Designing a minibinder against the potassium binding protein Kbp

An aspartate in a loop of the bacterial protein Kbp sat at the heart of the modelled binding site, where both polar and nonpolar side chains of a 94-residue minibinder met it. All structures and binding outcomes described here were computed, not measured.

The target sequence was: MSNEEGIAGGAGMEGAAGGAGKTERTYVVQSGDTLSKIAKQYYGDANKYMDIFNANKDKLSDPDKIQVGQELIIP

The starting binder was: NLPATEEQKKKAEEVLKSIRQMARNLADPFEDKAAKAKTKKELKRIYNEFEREFDDRFEKKIKENGLDSPLFANELNSFKLIMGRIYDAYSKLQ

That aspartate was target D64. The binder's first helix lay across it and reached toward target K40 and N47, while the second helix contributed R57 and K61. Each trial mutated the binder and was compared with the parent sequence, meaning the best design up to that point.

In the M22K and N25Q variant of trial 1, predicted binding was far weaker than in the parent sequence. Binder M22 had rested against target D64, and N25 had hydrogen bonded to the S36 and D64 side chains and the backbone of L35, S36 and P63. The variant could not be placed reliably. A longer amide may have overshot these partners, although the new lysine could also have been responsible.

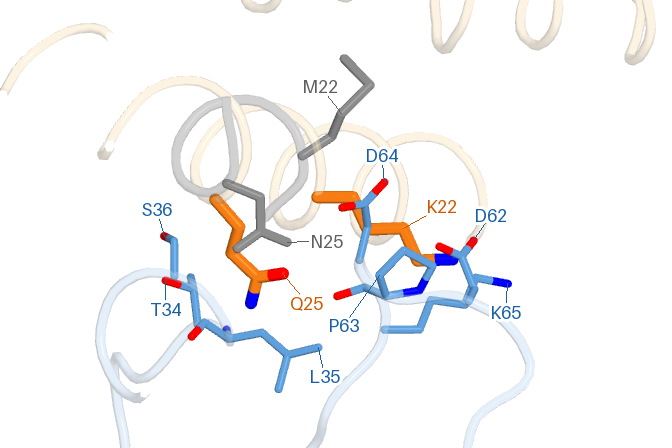
N25Q and M22K laid onto the parent pose near target L35, S36 and D64, with old side chains gray, new ones orange and target residues blue. These views use one predicted model apiece and draw its polar contacts as dashes; a bond that most other predictions lack is treated as absent in the text.

With M22A and K61R in place in trial 2, the binder was predicted to underperform the parent sequence. Alanine still touched target D64, and arginine kept the lysine's salt bridges to D62 and D64, so the contacts did not explain the loss.

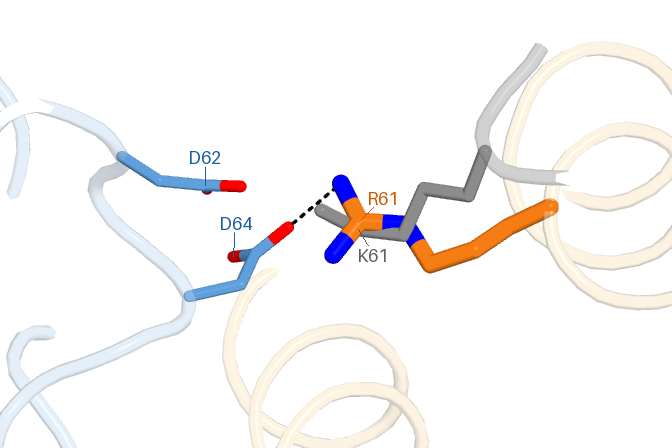
K61R beside target D62 and D64.

Applied together in trial 3, Q21S and R57K strongly disfavored predicted binding. Binder Q21 had hydrogen bonded to the backbone of target K65 and I66, and R57 to Y49. No dependable pose emerged. Both replacements were shorter and may have fallen short of those partners.

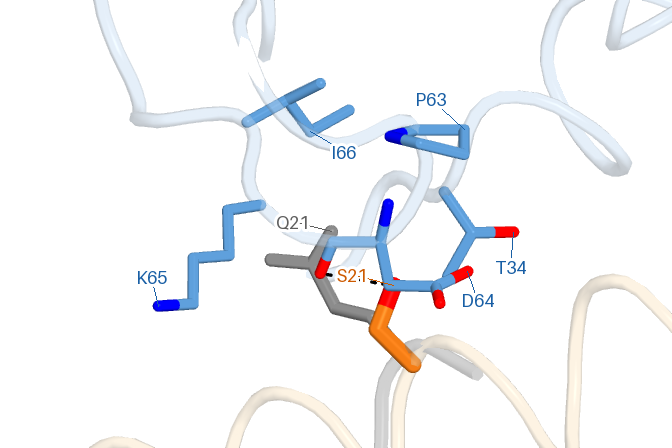
Q21S near target T34, K65 and I66.

Trial 4 combined N25H and P29M, which were computed to be severely destabilizing for binding. The model found no convincing complex. Histidine may have fitted poorly among the partners of N25, or methionine may have crowded target A46, N47 and Y49, where the compact P29 ring had nestled.

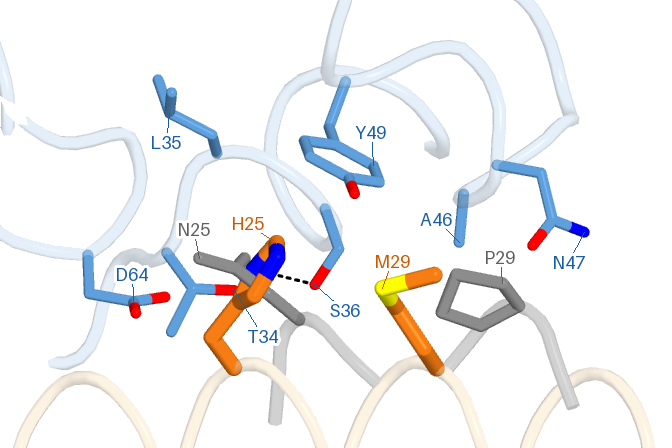
N25H and P29M near target S36, N47, Y49 and D64.

For P29E with K33P in trial 5, predicted affinity was much lower, and the binder's position was uncertain. Glutamate put a charge in place of the nonpolar ring. Binder K33 had only grazed target N47, but a proline there could have distorted the first helix.

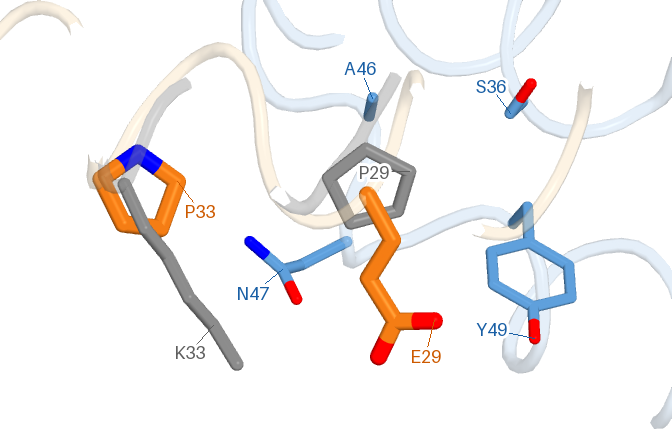
P29E and K33P laid onto the parent pose near target A46, N47 and Y49.

In trial 6, M22S alone was predicted to hinder binding greatly, leaving no trustworthy pose. Since alanine had preserved the contact with target D64, shortening alone seemed an unlikely cause. The position may have needed a nonpolar residue, or one that supported the helix better than serine.

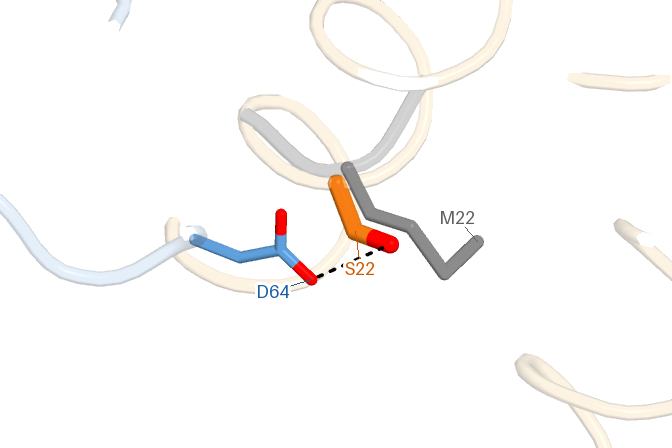
M22S beside target D64.

In the K33N variant of trial 7, the modelled association was stronger than in the parent sequence. Where lysine had scarcely reached target N47, asparagine made a hydrogen bond to it, probably because the short amide ended at a suitable distance. K33N was carried forward.

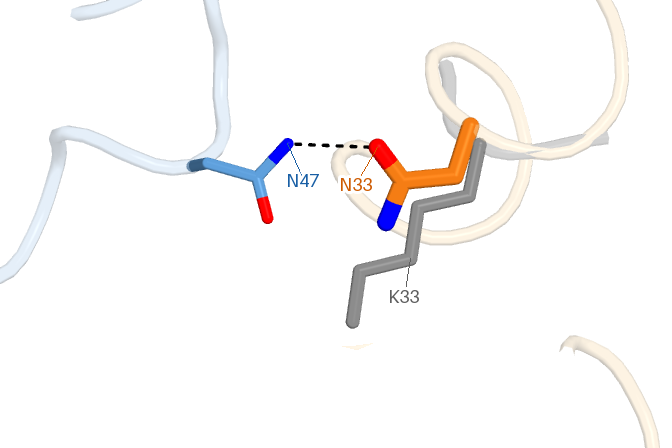
K33N beside target N47.

With Q21F and R57I in trial 8, the binder fell far behind the parent sequence in predicted binding and had no well-defined pose. Neither new side chain could hydrogen bond. That ruled out the side-chain bonds from position 21 to the target backbone, along with the R57 bond to target Y49 and the salt bridge it now made with D64.

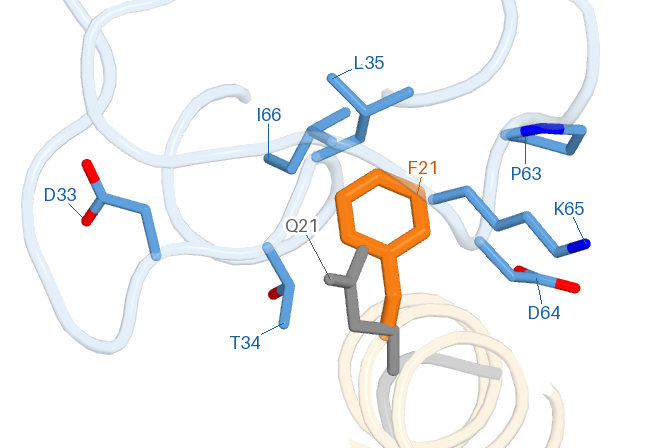
Q21F laid onto the parent pose near target T34, K65 and I66.

Introduced in trial 9, M22N and D32F heavily disfavored computed binding, and the complex could not be modelled with confidence. Phenylalanine removed the charge that had paired binder D32 with target K40, while asparagine made position 22 polar. Either could have caused the loss.

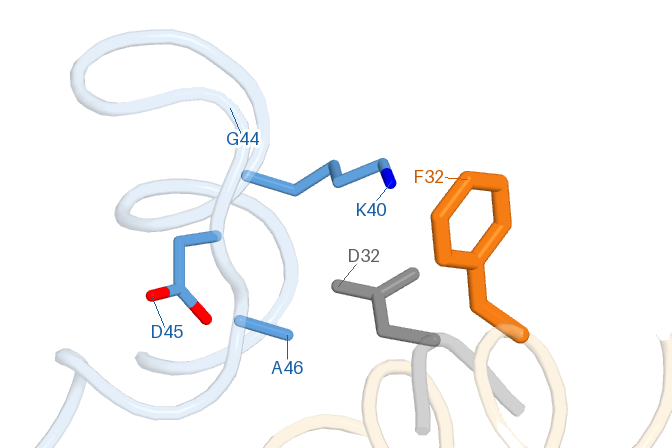
D32F laid onto the parent pose near target K40, D45 and A46.

The mutation in trial 10, N25I, was predicted to destabilize binding sharply. No reliable pose was found. Isoleucine lacked the amide that had linked target S36 with the P63 and D64 loop, and it also brought a branch close to the binder's backbone.

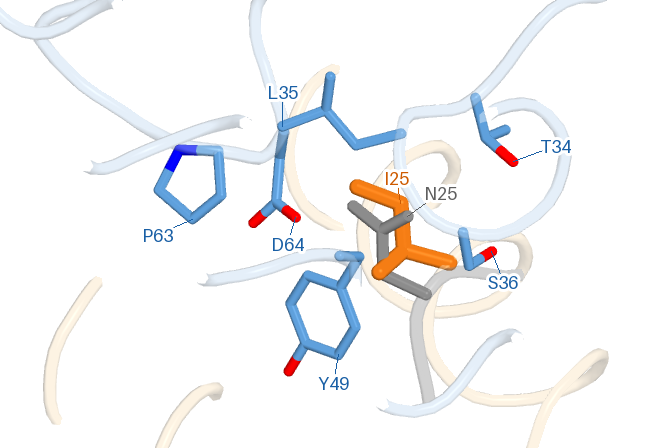
N25I near target S36, Y49, P63 and D64.

For N25L in trial 11, predicted affinity was similar to that of the parent sequence. Leucine traded the side-chain hydrogen bonds for packing against target L35, S36, Y49, P63 and D64, and its backbone bonded to S36. Elsewhere, binder R24 gained a bond to the target G32 backbone, while S18 and Q21 lost their contact and backbone bond with K65, respectively. Leucine branches at the same carbon as asparagine, which suggested that shape mattered more than polarity here. N25 was retained.

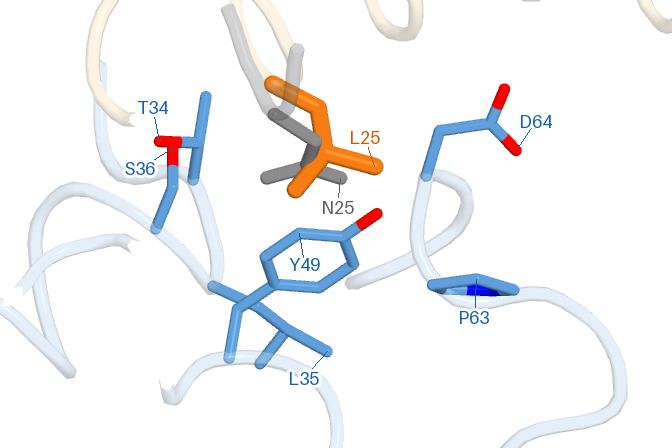
N25L near target L35, S36, Y49 and D64.

In trial 12, S18D and R24L together greatly hindered predicted binding. Aspartate added a salt bridge to target K65, which serine had merely touched, and leucine preserved the contact with T34 and the backbone bond to S36. These contacts did not account for the decline, but they showed that an added charge pair was no guarantee of improvement.

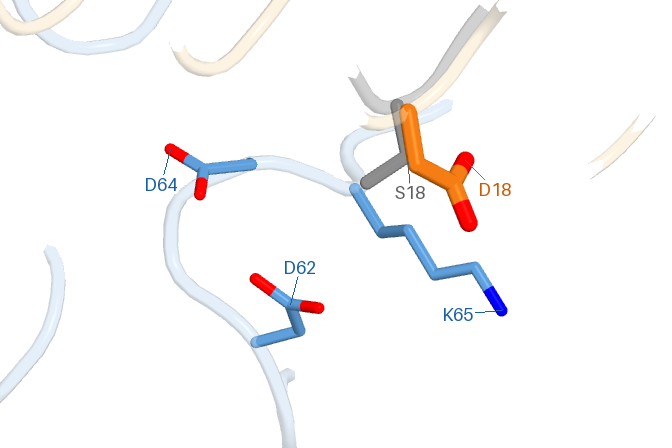
S18D near target D62, D64 and K65.

In the N25V and L26K variant of trial 13, binding was expected to be much weaker, and no credible pose was obtained. Valine shared the early branch of isoleucine and may have fitted badly for the same reason. Binder L26 had only brushed target Y49, but the effect of a charge there could not be separated out.

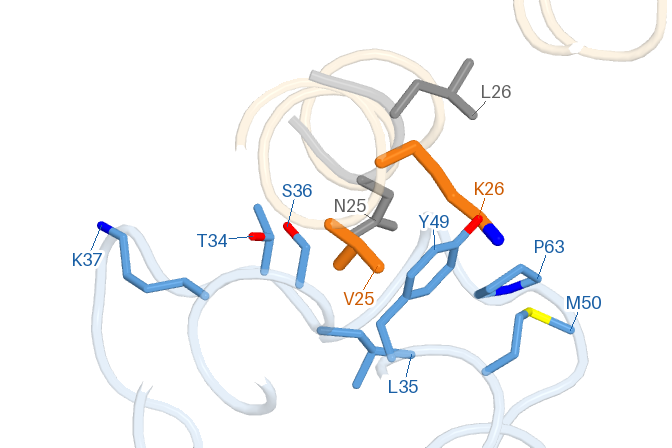
N25V and L26K laid onto the parent pose near target L35, S36 and Y49.

Carrying Q21M and K61R in trial 14, the binder was predicted to underperform the parent sequence by a wide margin. Methionine lay against target T34, D64, K65 and I66 but lost the glutamine's hydrogen bonds to the target backbone, while arginine kept the salt bridges. The missing bonds were a plausible cause, though arginine may have contributed.

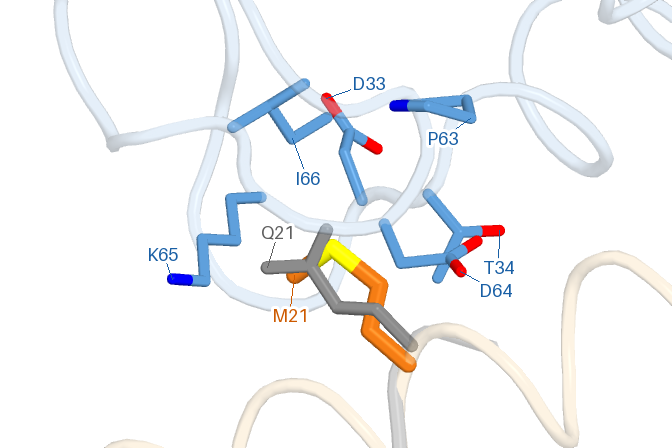
Q21M near target T34, D64, K65 and I66.

Applied in trial 15, K61H disfavored predicted binding. The salt bridges to target D62 and D64 disappeared, leaving only a glancing contact with D64. Histidine, shorter and mostly uncharged, seemed poorly suited to this acidic loop.

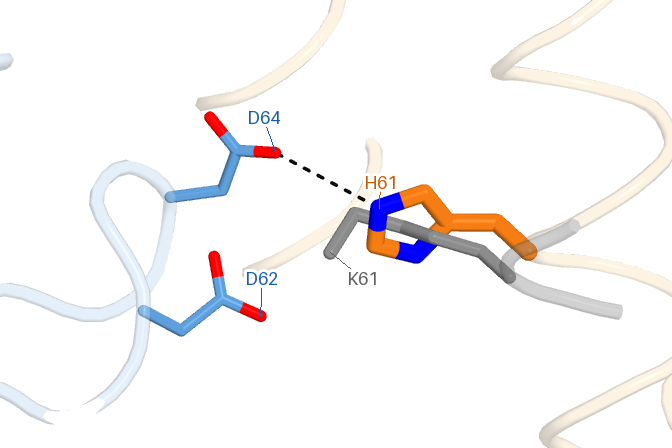
K61H beside target D62 and D64.

Trial 16 paired M22A with D32E, a combination computed to stabilize binding. Alanine maintained the contact with target D64. Glutamate kept the K40 salt bridge and the bond to the A46 backbone, and now packed against D45 and A46, although the like charge of D45 remained close. Its extra length may have improved the fit, but neither mutation was tested alone. Both were carried forward.

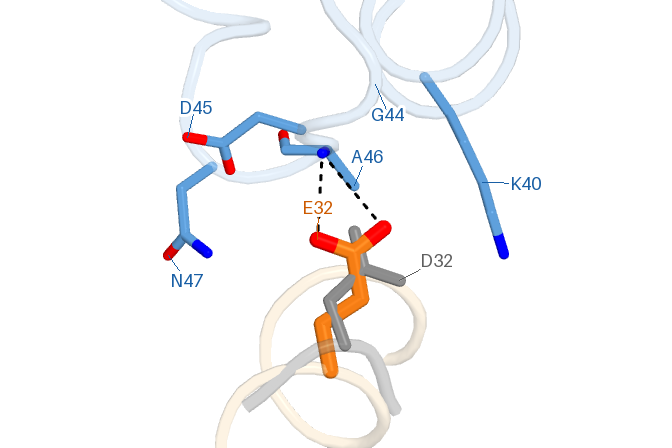
D32E near target K40, D45 and A46.

For R24S with N25I in trial 17, predicted affinity was far lower than for the parent sequence, with no secure pose. Serine may have given up the arginine's packing on target T34, but N25I had already caused a large loss by itself, so little could be concluded about position 24.

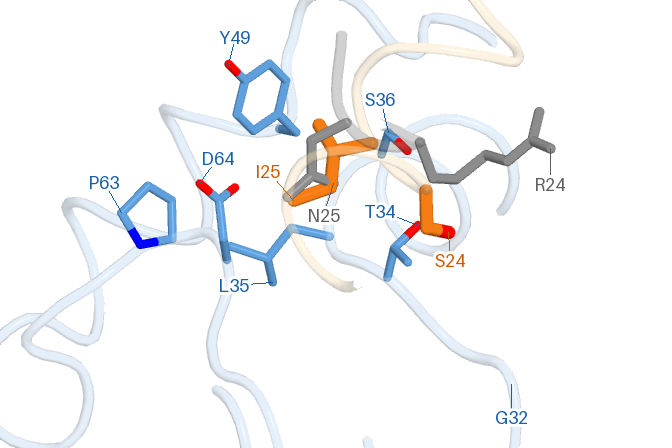
N25I and R24S laid onto the parent pose near target T34, S36 and D64.

In trial 18, K61R alone hindered predicted binding. The salt bridges to target D62 and D64 persisted, but binder S18 lost a hydrogen bond that it made to the D64 backbone in the parent sequence. The bulkier charged group may have shifted the fit around this loop, and it could also have explained the loss in trial 2.

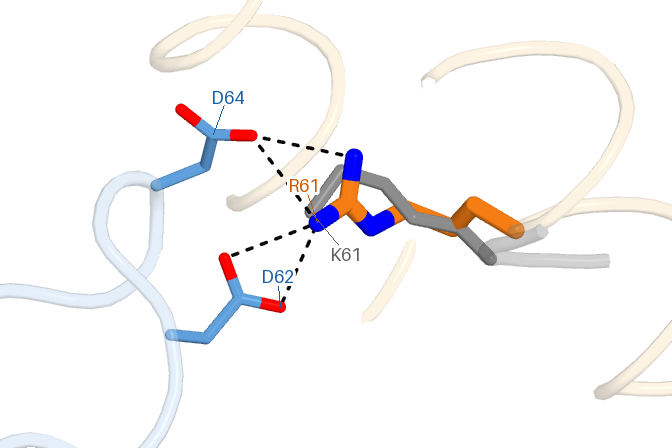
K61R next to target D62 and D64.

The best design overall carried M22A, D32E and K33N. It had a confidently modelled interface and was predicted to bind far better than the starting binder.

Its sequence was: NLPATEEQKKKAEEVLKSIRQAARNLADPFEENAAKAKTKKELKRIYNEFEREFDDRFEKKIKENGLDSPLFANELNSFKLIMGRIYDAYSKLQ

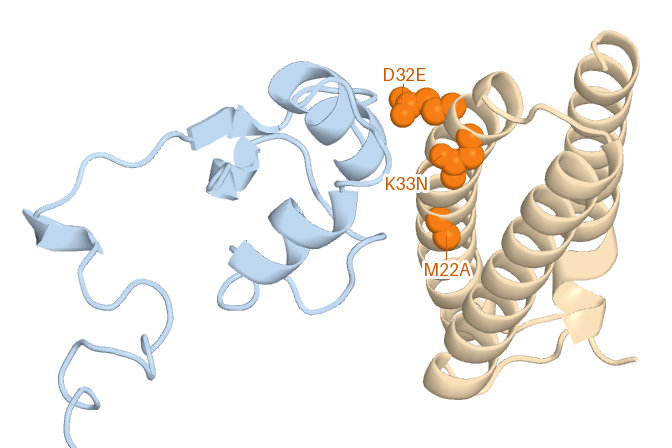
The final complex, with the target pale blue, the binder pale orange and the side chains at M22A, D32E and K33N as orange spheres.

The predictions favored a binder that met the target's exposed backbone with amides: Q21 at target K65 and I66, and N25 between S36 and the D64 loop. Leucine was tolerated at 25, whereas isoleucine was not. The acidic D62 and D64 were better served by lysine at binder position 61 than by arginine or histidine. Further along the first helix, the predictions favored an acid at 32 facing target K40 and asparagine at 33 facing N47, with nonpolar alanine or methionine at 22.

Binder S18, R24, P29 and R57 were altered only alongside other residues, always in poorer variants, so keeping them was the cautious choice. The predictions argued against polar residues at 22, early-branching side chains at 25, and giving up the hydrogen bonds at 21 or the charge pairs at 32 and 61.